Substitutions in an antibody Fv modelled against an Ophiocordyceps Ecp2 domain protein

The chemical problem at this site was how to grip a largely uncharged surface. Its loops offered aromatic rings, leucines, prolines and the exposed backbone of glycines, while neighboring helices and strands mixed further nonpolar side chains with polar and charged ones. The target was an Ecp2 effector protein domain-containing protein from Ophiocordyceps, possibly a single domain of it. Nothing was measured at the bench, and every structure and outcome described here was computed.

Target sequence: MRPFFVLICSLVLAEGRILRPKSYSRFFPTKQTRANITDTAQMEKRDYNTAHCSGPDPASIKVIREGINYLSSLGGPPFLPQGPGSCSRVSCSWNSAIWLCNDNPSTLLISNWPDVARSAQRIVDACSELKTDGGRVKGYSIEPGGWRVVIGHTVC

Starting Fv, heavy and light variable domains: VH: EVQLVESGGVVVQPGGSLRLSCAASGFTSSNYNMSWVRQAPGKGLEWVSLIFVPGDIKYYADSVKGRFTISRDNSKNSLYLQMSSLRAEDTALYYCASVYFDYDSPRFTGIDVWGKGTTVTVSS VL: DIQMTQSPSSLSASVGDRVTITCQASQVIYFELNWYQQKPGKAPKLLIYDASSLHTGVPSRFSGSGSGTDFTFTISSLQPEDIATYYCQQSLKFPWTFGPGTKVDIK

Structure prediction before any mutation:
């Protein structure tokens, strides 16, 4: 049973009710440490605007699309702590997560959340094994402003 | 402990201008973003404006956009609301508030600390 | 803009009663919903953020649940000091919007 997600489980949470599980309290991010995605901090910086399909264990495409919609809806600007390699887990549900990472040595203010969501969508478009909701996806996308998005599996 | 004290609320005529001030004490963290919230007599709460400290980015409710300006002076630990072209519907108790922003999960998590408010009355 | 509604607009209950207030958003706001208590003549006080997370120092008799568009606020055992108006508020998108409030009185 997923930690907290149990929200979870008995499950009724058979996917048909995924938007309204009882124990929803941990499907969106809390504080994220670098240790959870340290292996992905080694990514190439020269391949801007290109999705790379390597990284942590793959995530559910269905859940990641919901995370992308969530990120697209957020108001205010994404603000990232000092990097390099500082990552925030900006969406996590059903052990499928999206991270936003600052590769700059200074703090970073990104123009808006839809830019983050588009970066995540690029990974889904390029790296999905199947295009259906039953498929899996992992990868990262490096952006010209010195930040990147990472998609993969983690405990939430 | 953060404490917020508003001042500057008075009776003013329609079309007039007024500046509200909010003095913060115990406020030593750049993590505190600031907001104005108002409450018309006998009515509910209405969010007015927020200033996001990094980048000094400002947001306004549609009802005040173009007429009100939020600003701050970090050297004085103070927040301001400059109001112009005041209307009768701007009559309210104006609260100054702080909003916590979680920089590790970059999003707002609620309006945390509230002042006691200062009353603005727009009346001919 | 995201419109917020609350039900009921007012209620009266006895000390020790379970009180439930609902809040609905005009579009999906995920879990970006906060609950505030405003006692007569006082500033509002944050009780619950992110739909269900209890703010520091808030008594455990207060709780929140829900996601998406439908949210519930519960006082498990009403106390005399809980006489107040309770507001929900979405923090997903600007402009932030509050519900109209629910006035809670003791019988």
């Amino acid at each position: 049973m997923r930690p907290f997600f149990v929200l979870i489980c008995s499950l009724v949470l058979a996917e048909g009710r995924i938007l309204r599980p009882k124990s929803y309290s941990r499907f969106f991010p809390t504080k994220q440490t670098r240790a959870n995605i340290t292996d992905t901090a080694q990514m190439e910086k020269r391949d801007y605007n290109t999705a790379h399909c390597s990284g942590p264990d793959p995530a559910s495409i269905k859940v990641i699309r919901e995370g992308i919609n969530y990120l697209s809806s957020l108001g205010g600007p994404p603000f990232l702590p000092q990097g390099p390699g500082s990552c925030s887990r900006v969406s996590c549900s059903w052990n499928s997560a999206i991270w936003l990472c600052n590769d700059n040595p200074s703090t970073l203010l990104i123009s808006n959340w839809p830019d983050v969501a588009r970066s995540a969508q690029r990974i889904v478009d390029a790296c999905s094994e199947l295009k259906t909701d039953g498929g899996r996806v992992k990868g990262y996308s490096i952006e010209p402003g010195g930040w990147r998005v990472v998609i993969g599996h983690t405990v939430c | 402990e953060v404490q917020l004290v508003e001042s500057g609320g008075v009776v003013v005529q329609p079309g007039g201008s007024l500046r509200l001030s909010c003095a913060a004490s115990g406020f030593t963290s750049s993590n505190y973003n600031m907001s104005w919230v108002r409450q018309a007599p006998g009515k509910g709460l209405e969010w007015v404006s927020l200033i996001f400290v990094p980048g000094d980015i400002k947001y306004y409710a549609d009802s005040v956009k173009g007429r009100f300006t939020i600003s701050r002076d970090n050297s004085k630990n103070s927040l301001y609301l400059q109001m112009s072209s005041l209307r009768a519907e701007d009559t309210a108790l104006y609260y100054c508030a702080s909003v916590y922003f979680d920089y590790d999960s970059p999003r707002f998590t609620g309006i945390d600390v509230w002042g006691k408010g200062t009353t603005v009355t727009v009346s001919s | 803009d995201i419109q917020m509604t609350q039900s009921p607009s007012s209620l009266s209950a006895s000390v020790g009663d379970r009180v439930t207030i609902t809040c609905q958003a005009s579009q999906v706001i995920y879990f970006e919903l906060n609950w505030y208590q405003q006692k007569p003549g006082k500033a509002p006080k944050l009780l619950i953020y992110d739909a269900s997370s209890l703010h520091t120092g808030v008594p455990s008799r207060f709780s929140g649940s829900g996601s998406g568009t439908d949210f519930t606020f519960t006082i498990s055992s009403l106390q005399p000091e809980d006489i107040a108006t309770y507001y929900c508020q979405q923090s997903l998108k600007f402009p932030w919007t509050f519900g109209p409030g629910t006035k809670v009185d003791i019988k």

Residues were numbered sequentially along each chain, without an antibody numbering scheme. In the starting model, heavy Phe52, Pro54, Phe101 and Tyr103 gathered around target Phe79, and heavy Asp104 formed a salt bridge with target Lys31. Light Tyr30, Phe31 and Glu32 met target Tyr70, with light Leu92 lying along the following stretch of the target. Each trial made one substitution in the reference, meaning the best design up to that point, and was compared with it.

Trial 1. Light L92F was strongly disfavored by the calculation. In the reference, this CDR-L3 leucine rested against target Ser73 and Leu74, and its backbone was hydrogen-bonded to that of target Gly75. The phenylalanine variant could not be placed reliably on the target. Because the substitution preserved nonpolar character, shape was the likelier problem: a broad, rigid ring may not have fitted where the two backbones approached closely. Leucine was retained.

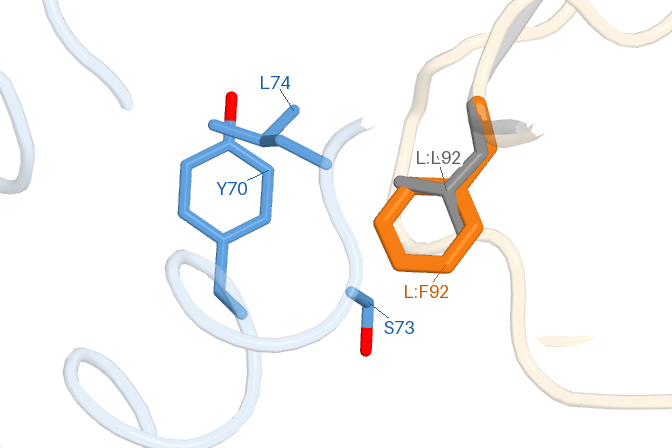
Light L92F overlaid on the earlier pose near target Tyr70, Ser73 and Leu74, with the old side chain in gray, the new one in orange and target residues in blue. Dashes in these pictures mark polar contacts in a single prediction; the text follows the consensus of the predictions, so the two can differ.

Trial 2. Light L92H was predicted to be severely damaging. The model gave no dependable arrangement to replace the leucine's contacts with target Ser73, Leu74 and Gly75. Histidine has a smaller, more polar ring than phenylalanine, yet it too failed, suggesting that a flat ring was a poor stand-in for a branched aliphatic group here. The reference was unchanged.

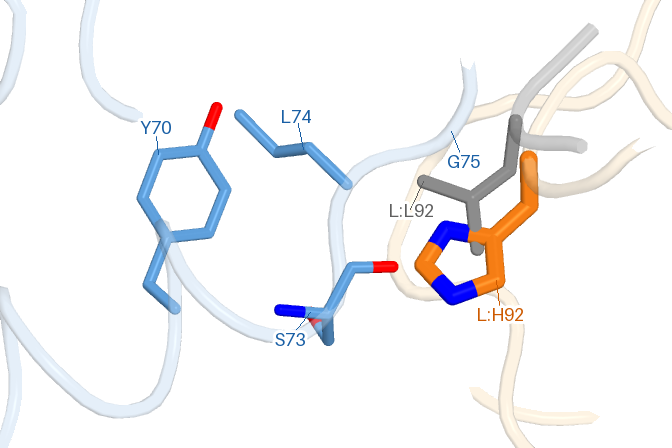
Light L92H with target Tyr70, Ser73, Leu74 and Gly75.

Trial 3. Light F94R was predicted to destabilize the complex greatly. The original phenylalanine, also in CDR-L3, only grazed target Gly75 and Gly76, and with arginine the binding mode became uncertain. Such slight contact did not explain so large an effect. The ring may have supported its own loop or the junction between the heavy and light domains, and it was kept.

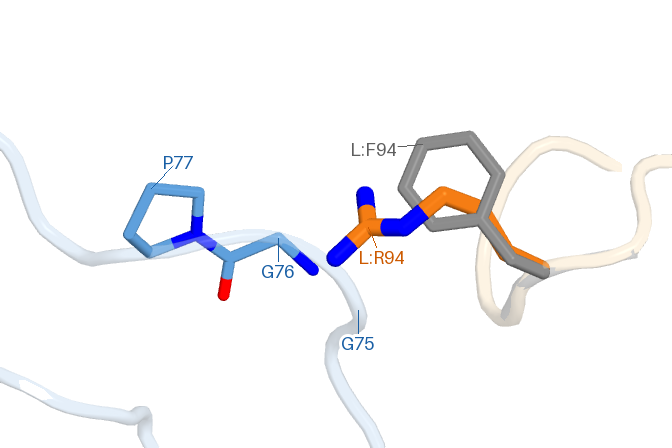
Light F94R overlaid on the earlier pose beside target Gly75, Gly76 and Pro77.

Trial 4. The calculation also strongly disfavored light F94M. No credible pose emerged to compare with the phenylalanine's glancing approach to target Gly75 and Gly76. Methionine is neutral and hydrophobic, so charge alone could not account for both results at this position. Both replacements exchanged a rigid aromatic ring for a flexible chain, which pointed to the ring itself as the useful feature. Neither was carried forward.

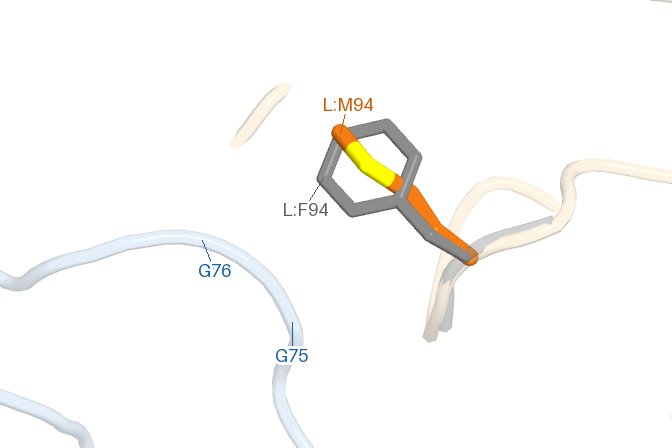
Light F94M overlaid on the earlier pose beside target Gly75 and Gly76.

Trial 5. Light F31W was predicted to be tolerated, leaving the design about level with the reference. The CDR-L1 phenylalanine had lain against target Phe28 and Tyr70. In a shifted pose, tryptophan kept the Tyr70 contact and met target Arg20 instead of Phe28. An indole can pack well against arginine, so one partner may simply have compensated for the other. With no clear gain, phenylalanine stayed.

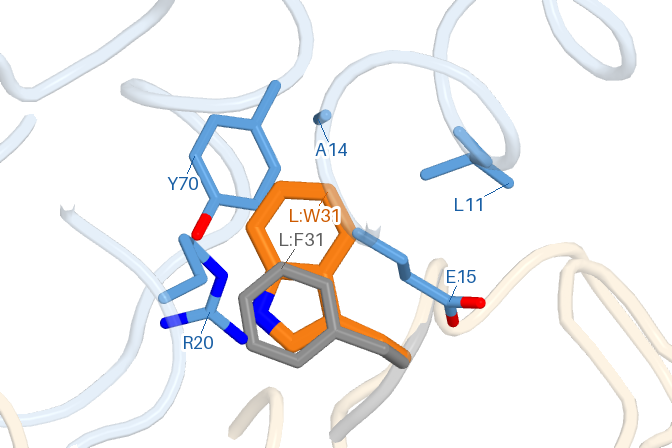
Light F31W, with the old binder overlaid on the new pose, near target Leu11, Ala14, Glu15, Arg20 and Tyr70.

Trial 6. For light L92R, the prediction was a large destabilization of the complex. Where leucine had covered target Ser73 and Leu74 and bonded to the Gly75 backbone, the variant yielded no well-defined interface. A long side chain ending in a guanidinium group was probably hard to accommodate against this uncharged segment. The substitution was set aside.

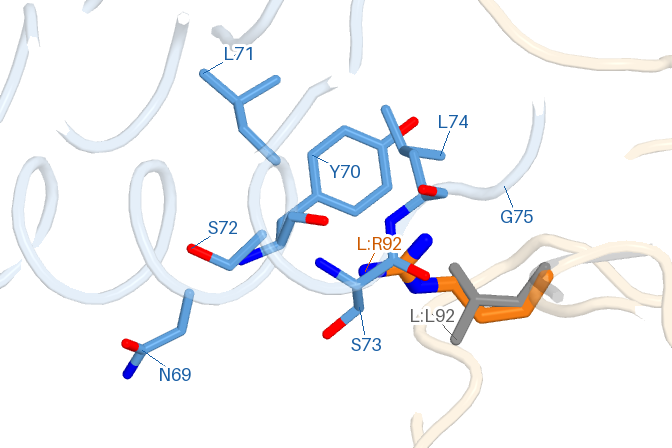
Light L92R overlaid on the earlier pose along target Asn69 to Gly75.

Trial 7. Light L92K was likewise predicted to be highly damaging. Its docking was too uncertain to show whether the contacts with target Ser73, Leu74 and Gly75 survived. Lysine is slimmer than arginine but is still long and charged. Taken together, the aromatic and basic replacements suggested that leucine's compact, nonpolar shape helped the neighboring backbones meet. Leucine remained in the reference.

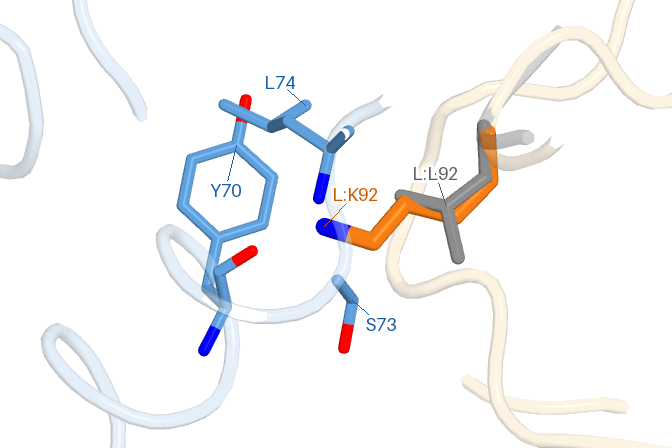
Light L92K overlaid on the earlier pose near target Tyr70, Ser73 and Leu74.

Trial 8. Heavy P54K was disfavored by a wide margin in the calculation. The CDR-H2 proline had packed against target Phe79, whereas the lysine variant found no trustworthy placement. Proline both restrains a loop and offers a ring that sits well on aromatic faces. Lysine may have forfeited either advantage while adding charge to a nonpolar cluster, and it was not adopted.

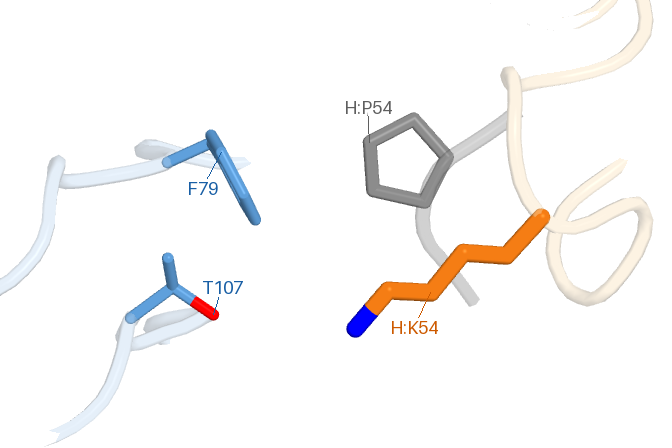
Heavy P54K overlaid on the earlier pose near target Phe79 and Thr107.

Trial 9. Light Y30R was predicted to destabilize the complex severely. This CDR-L1 tyrosine had packed against target Phe28 and Tyr70 and hydrogen-bonded to the backbone of target Asn69 and Tyr70. With arginine, the model could not settle on a pose. Arginine can donate hydrogen bonds, but it presumably could not reproduce the combination of aromatic packing and a precisely held polar group. Tyrosine was preserved.

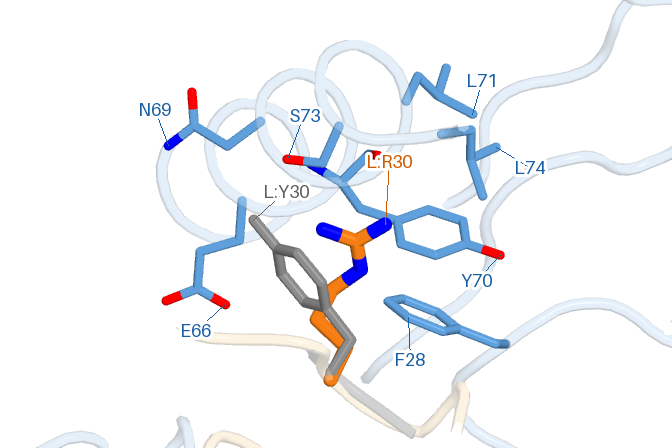
Light Y30R overlaid on the earlier pose near target Phe28, Glu66, Asn69, Tyr70 and Leu74.

Trial 10. Heavy S105Y was predicted to be very damaging. The CDR-H3 serine had only brushed target Pro29, Thr30 and Arg89, and the tyrosine variant lacked a reliable binding mode. Sparse contact evidently did not guarantee spare room. The large ring may have crowded the target or disturbed the loop, although the contacts could not distinguish these possibilities. The starting design remained the reference.

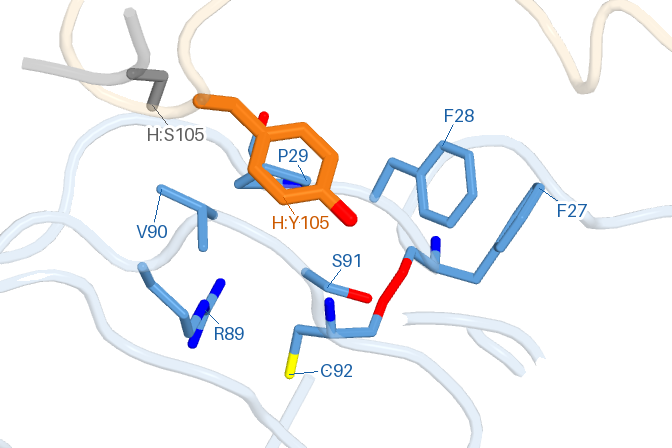
Heavy S105Y overlaid on the earlier pose near target Phe27 to Pro29 and Arg89 to Cys92.

Trial 11. Light E32L was strongly favored by the calculation. The CDR-L1 glutamate had packed against target Tyr70 and formed a hydrogen bond with it, whereas leucine made only faint contact with Tyr70 and Leu74. The pose shifted, bringing heavy Phe108 onto target Gly76 and Pro77 and separating heavy Pro106 from target Val90. The leucine's own contacts hardly explained the gain. A plausible reading was that the hydrogen bond had not repaid the cost of shielding a carboxylate from water, and that removing the charge let the Fv seat better. This variant became the reference.

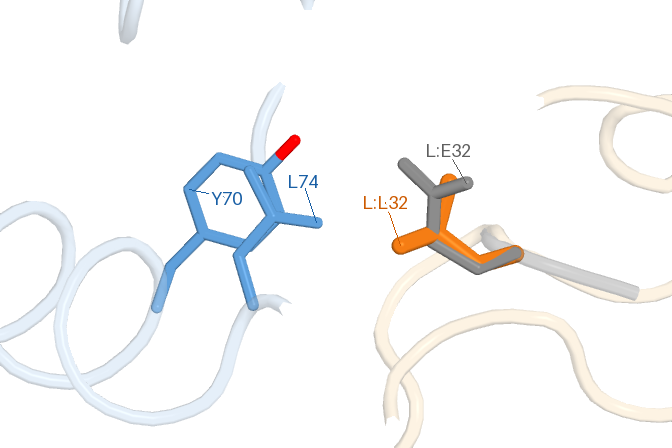
Light E32L, with the old binder overlaid on the new pose, beside target Tyr70 and Leu74.

Trial 12. Heavy G55N was predicted to be advantageous. The CDR-H2 glycine had scarcely reached target Leu109, while asparagine packed against target Phe79. As the pose adjusted, heavy Asn31 lost contact with target Phe28, and heavy Ile57 with target Pro77. Asparagine accepts many of the turn conformations that glycine adopts, so it may have added a packing surface without straining the loop. It was carried forward with light E32L in the new reference.

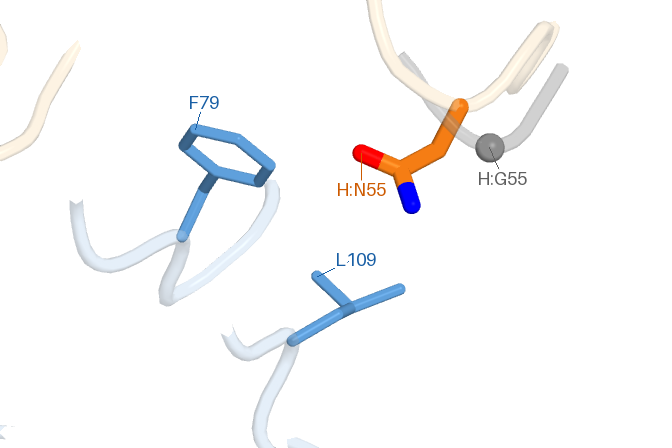
Heavy G55N with target Phe79 and Leu109.

Trial 13. Heavy P106A was predicted to stabilize the complex further. In the reference, this CDR-H3 proline touched target Phe79 and Trp113, and alanine retained only the Trp113 contact. The pose moved again, and heavy Tyr103 gained packing against target Pro81, as did light Lys93 against target Ser73. The smaller, less constrained residue may have allowed the loop to settle, trading a local contact for others elsewhere. The variant replaced the reference.

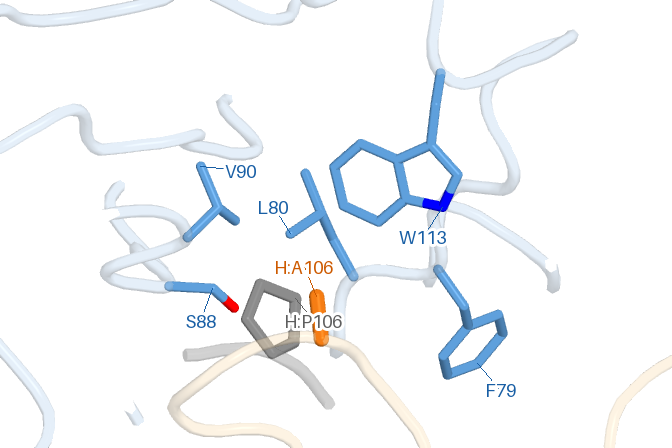
Heavy P106A with target Phe79, Leu80, Ser88, Val90 and Trp113.

Trial 14. Heavy Y59N was strongly disfavored by the calculation. The CDR-H2 tyrosine had lain against target Gly76, but asparagine kept no persistent contact with the target. In the altered pose, heavy Asn55 came away from target Phe79, and heavy Phe101 from target Pro77. Glycine leaves its backbone open to a flat ring, and the shorter amide probably could not provide that support for the surrounding interface. Tyrosine was retained.

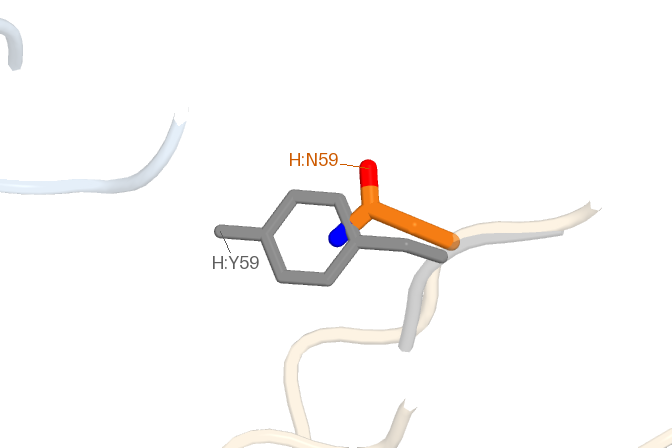
Heavy Y59N, with the old binder overlaid on the new pose and no target residue near enough to be drawn.

The best design overall was the trial 13 variant, carrying light E32L, heavy G55N and heavy P106A. The calculation strongly favored it over the starting Fv and modelled its interface with confidence.

Final sequence: VH: EVQLVESGGVVVQPGGSLRLSCAASGFTSSNYNMSWVRQAPGKGLEWVSLIFVPNDIKYYADSVKGRFTISRDNSKNSLYLQMSSLRAEDTALYYCASVYFDYDSARFTGIDVWGKGTTVTVSS VL: DIQMTQSPSSLSASVGDRVTITCQASQVIYFLLNWYQQKPGKAPKLLIYDASSLHTGVPSRFSGSGSGTDFTFTISSLQPEDIATYYCQQSLKFPWTFGPGTKVDIK

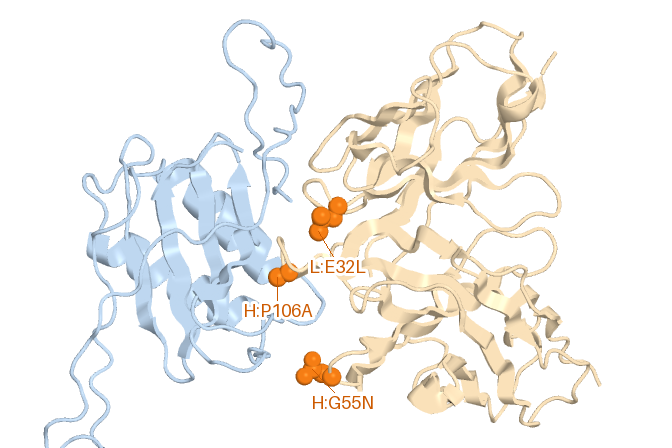
The whole final complex, with the target in pale blue, the binder in pale orange and side chains that differ from the start as orange spheres.

The predictions favored broad, mostly uncharged packing from target Tyr70 to Pro81. Target Phe79 was enclosed by heavy Phe52, Pro54, Asn55, Phe101 and Tyr103, a set rich in rings, while heavy Phe52, Phe101 and Phe108 covered target Pro77. Aromatic side chains were preferred at heavy 59 and light 94, both against target Gly76. Around target Tyr70, the models favored tyrosine at light 30, leucine over glutamate at light 32, and either phenylalanine or tryptophan at light 31. Light 92 was best served by leucine, packed on target Tyr70, Ser73 and Leu74 with its backbone bonded to Gly75. In CDR-H3, small residues were preferred at heavy 105 and at heavy 106, next to target Trp113, while heavy Tyr103 and Asp104 made backbone hydrogen bonds with target Ser88 and Arg89, respectively.

The calculations argued against the basic residues tried at light 30, 92 and 94 and heavy 54, against rings at light 92 and heavy 105, and against removing the rings at heavy 59 and light 94. Overall they favored close shape matching and backbone hydrogen bonds, with charge kept away from the nonpolar center of the site.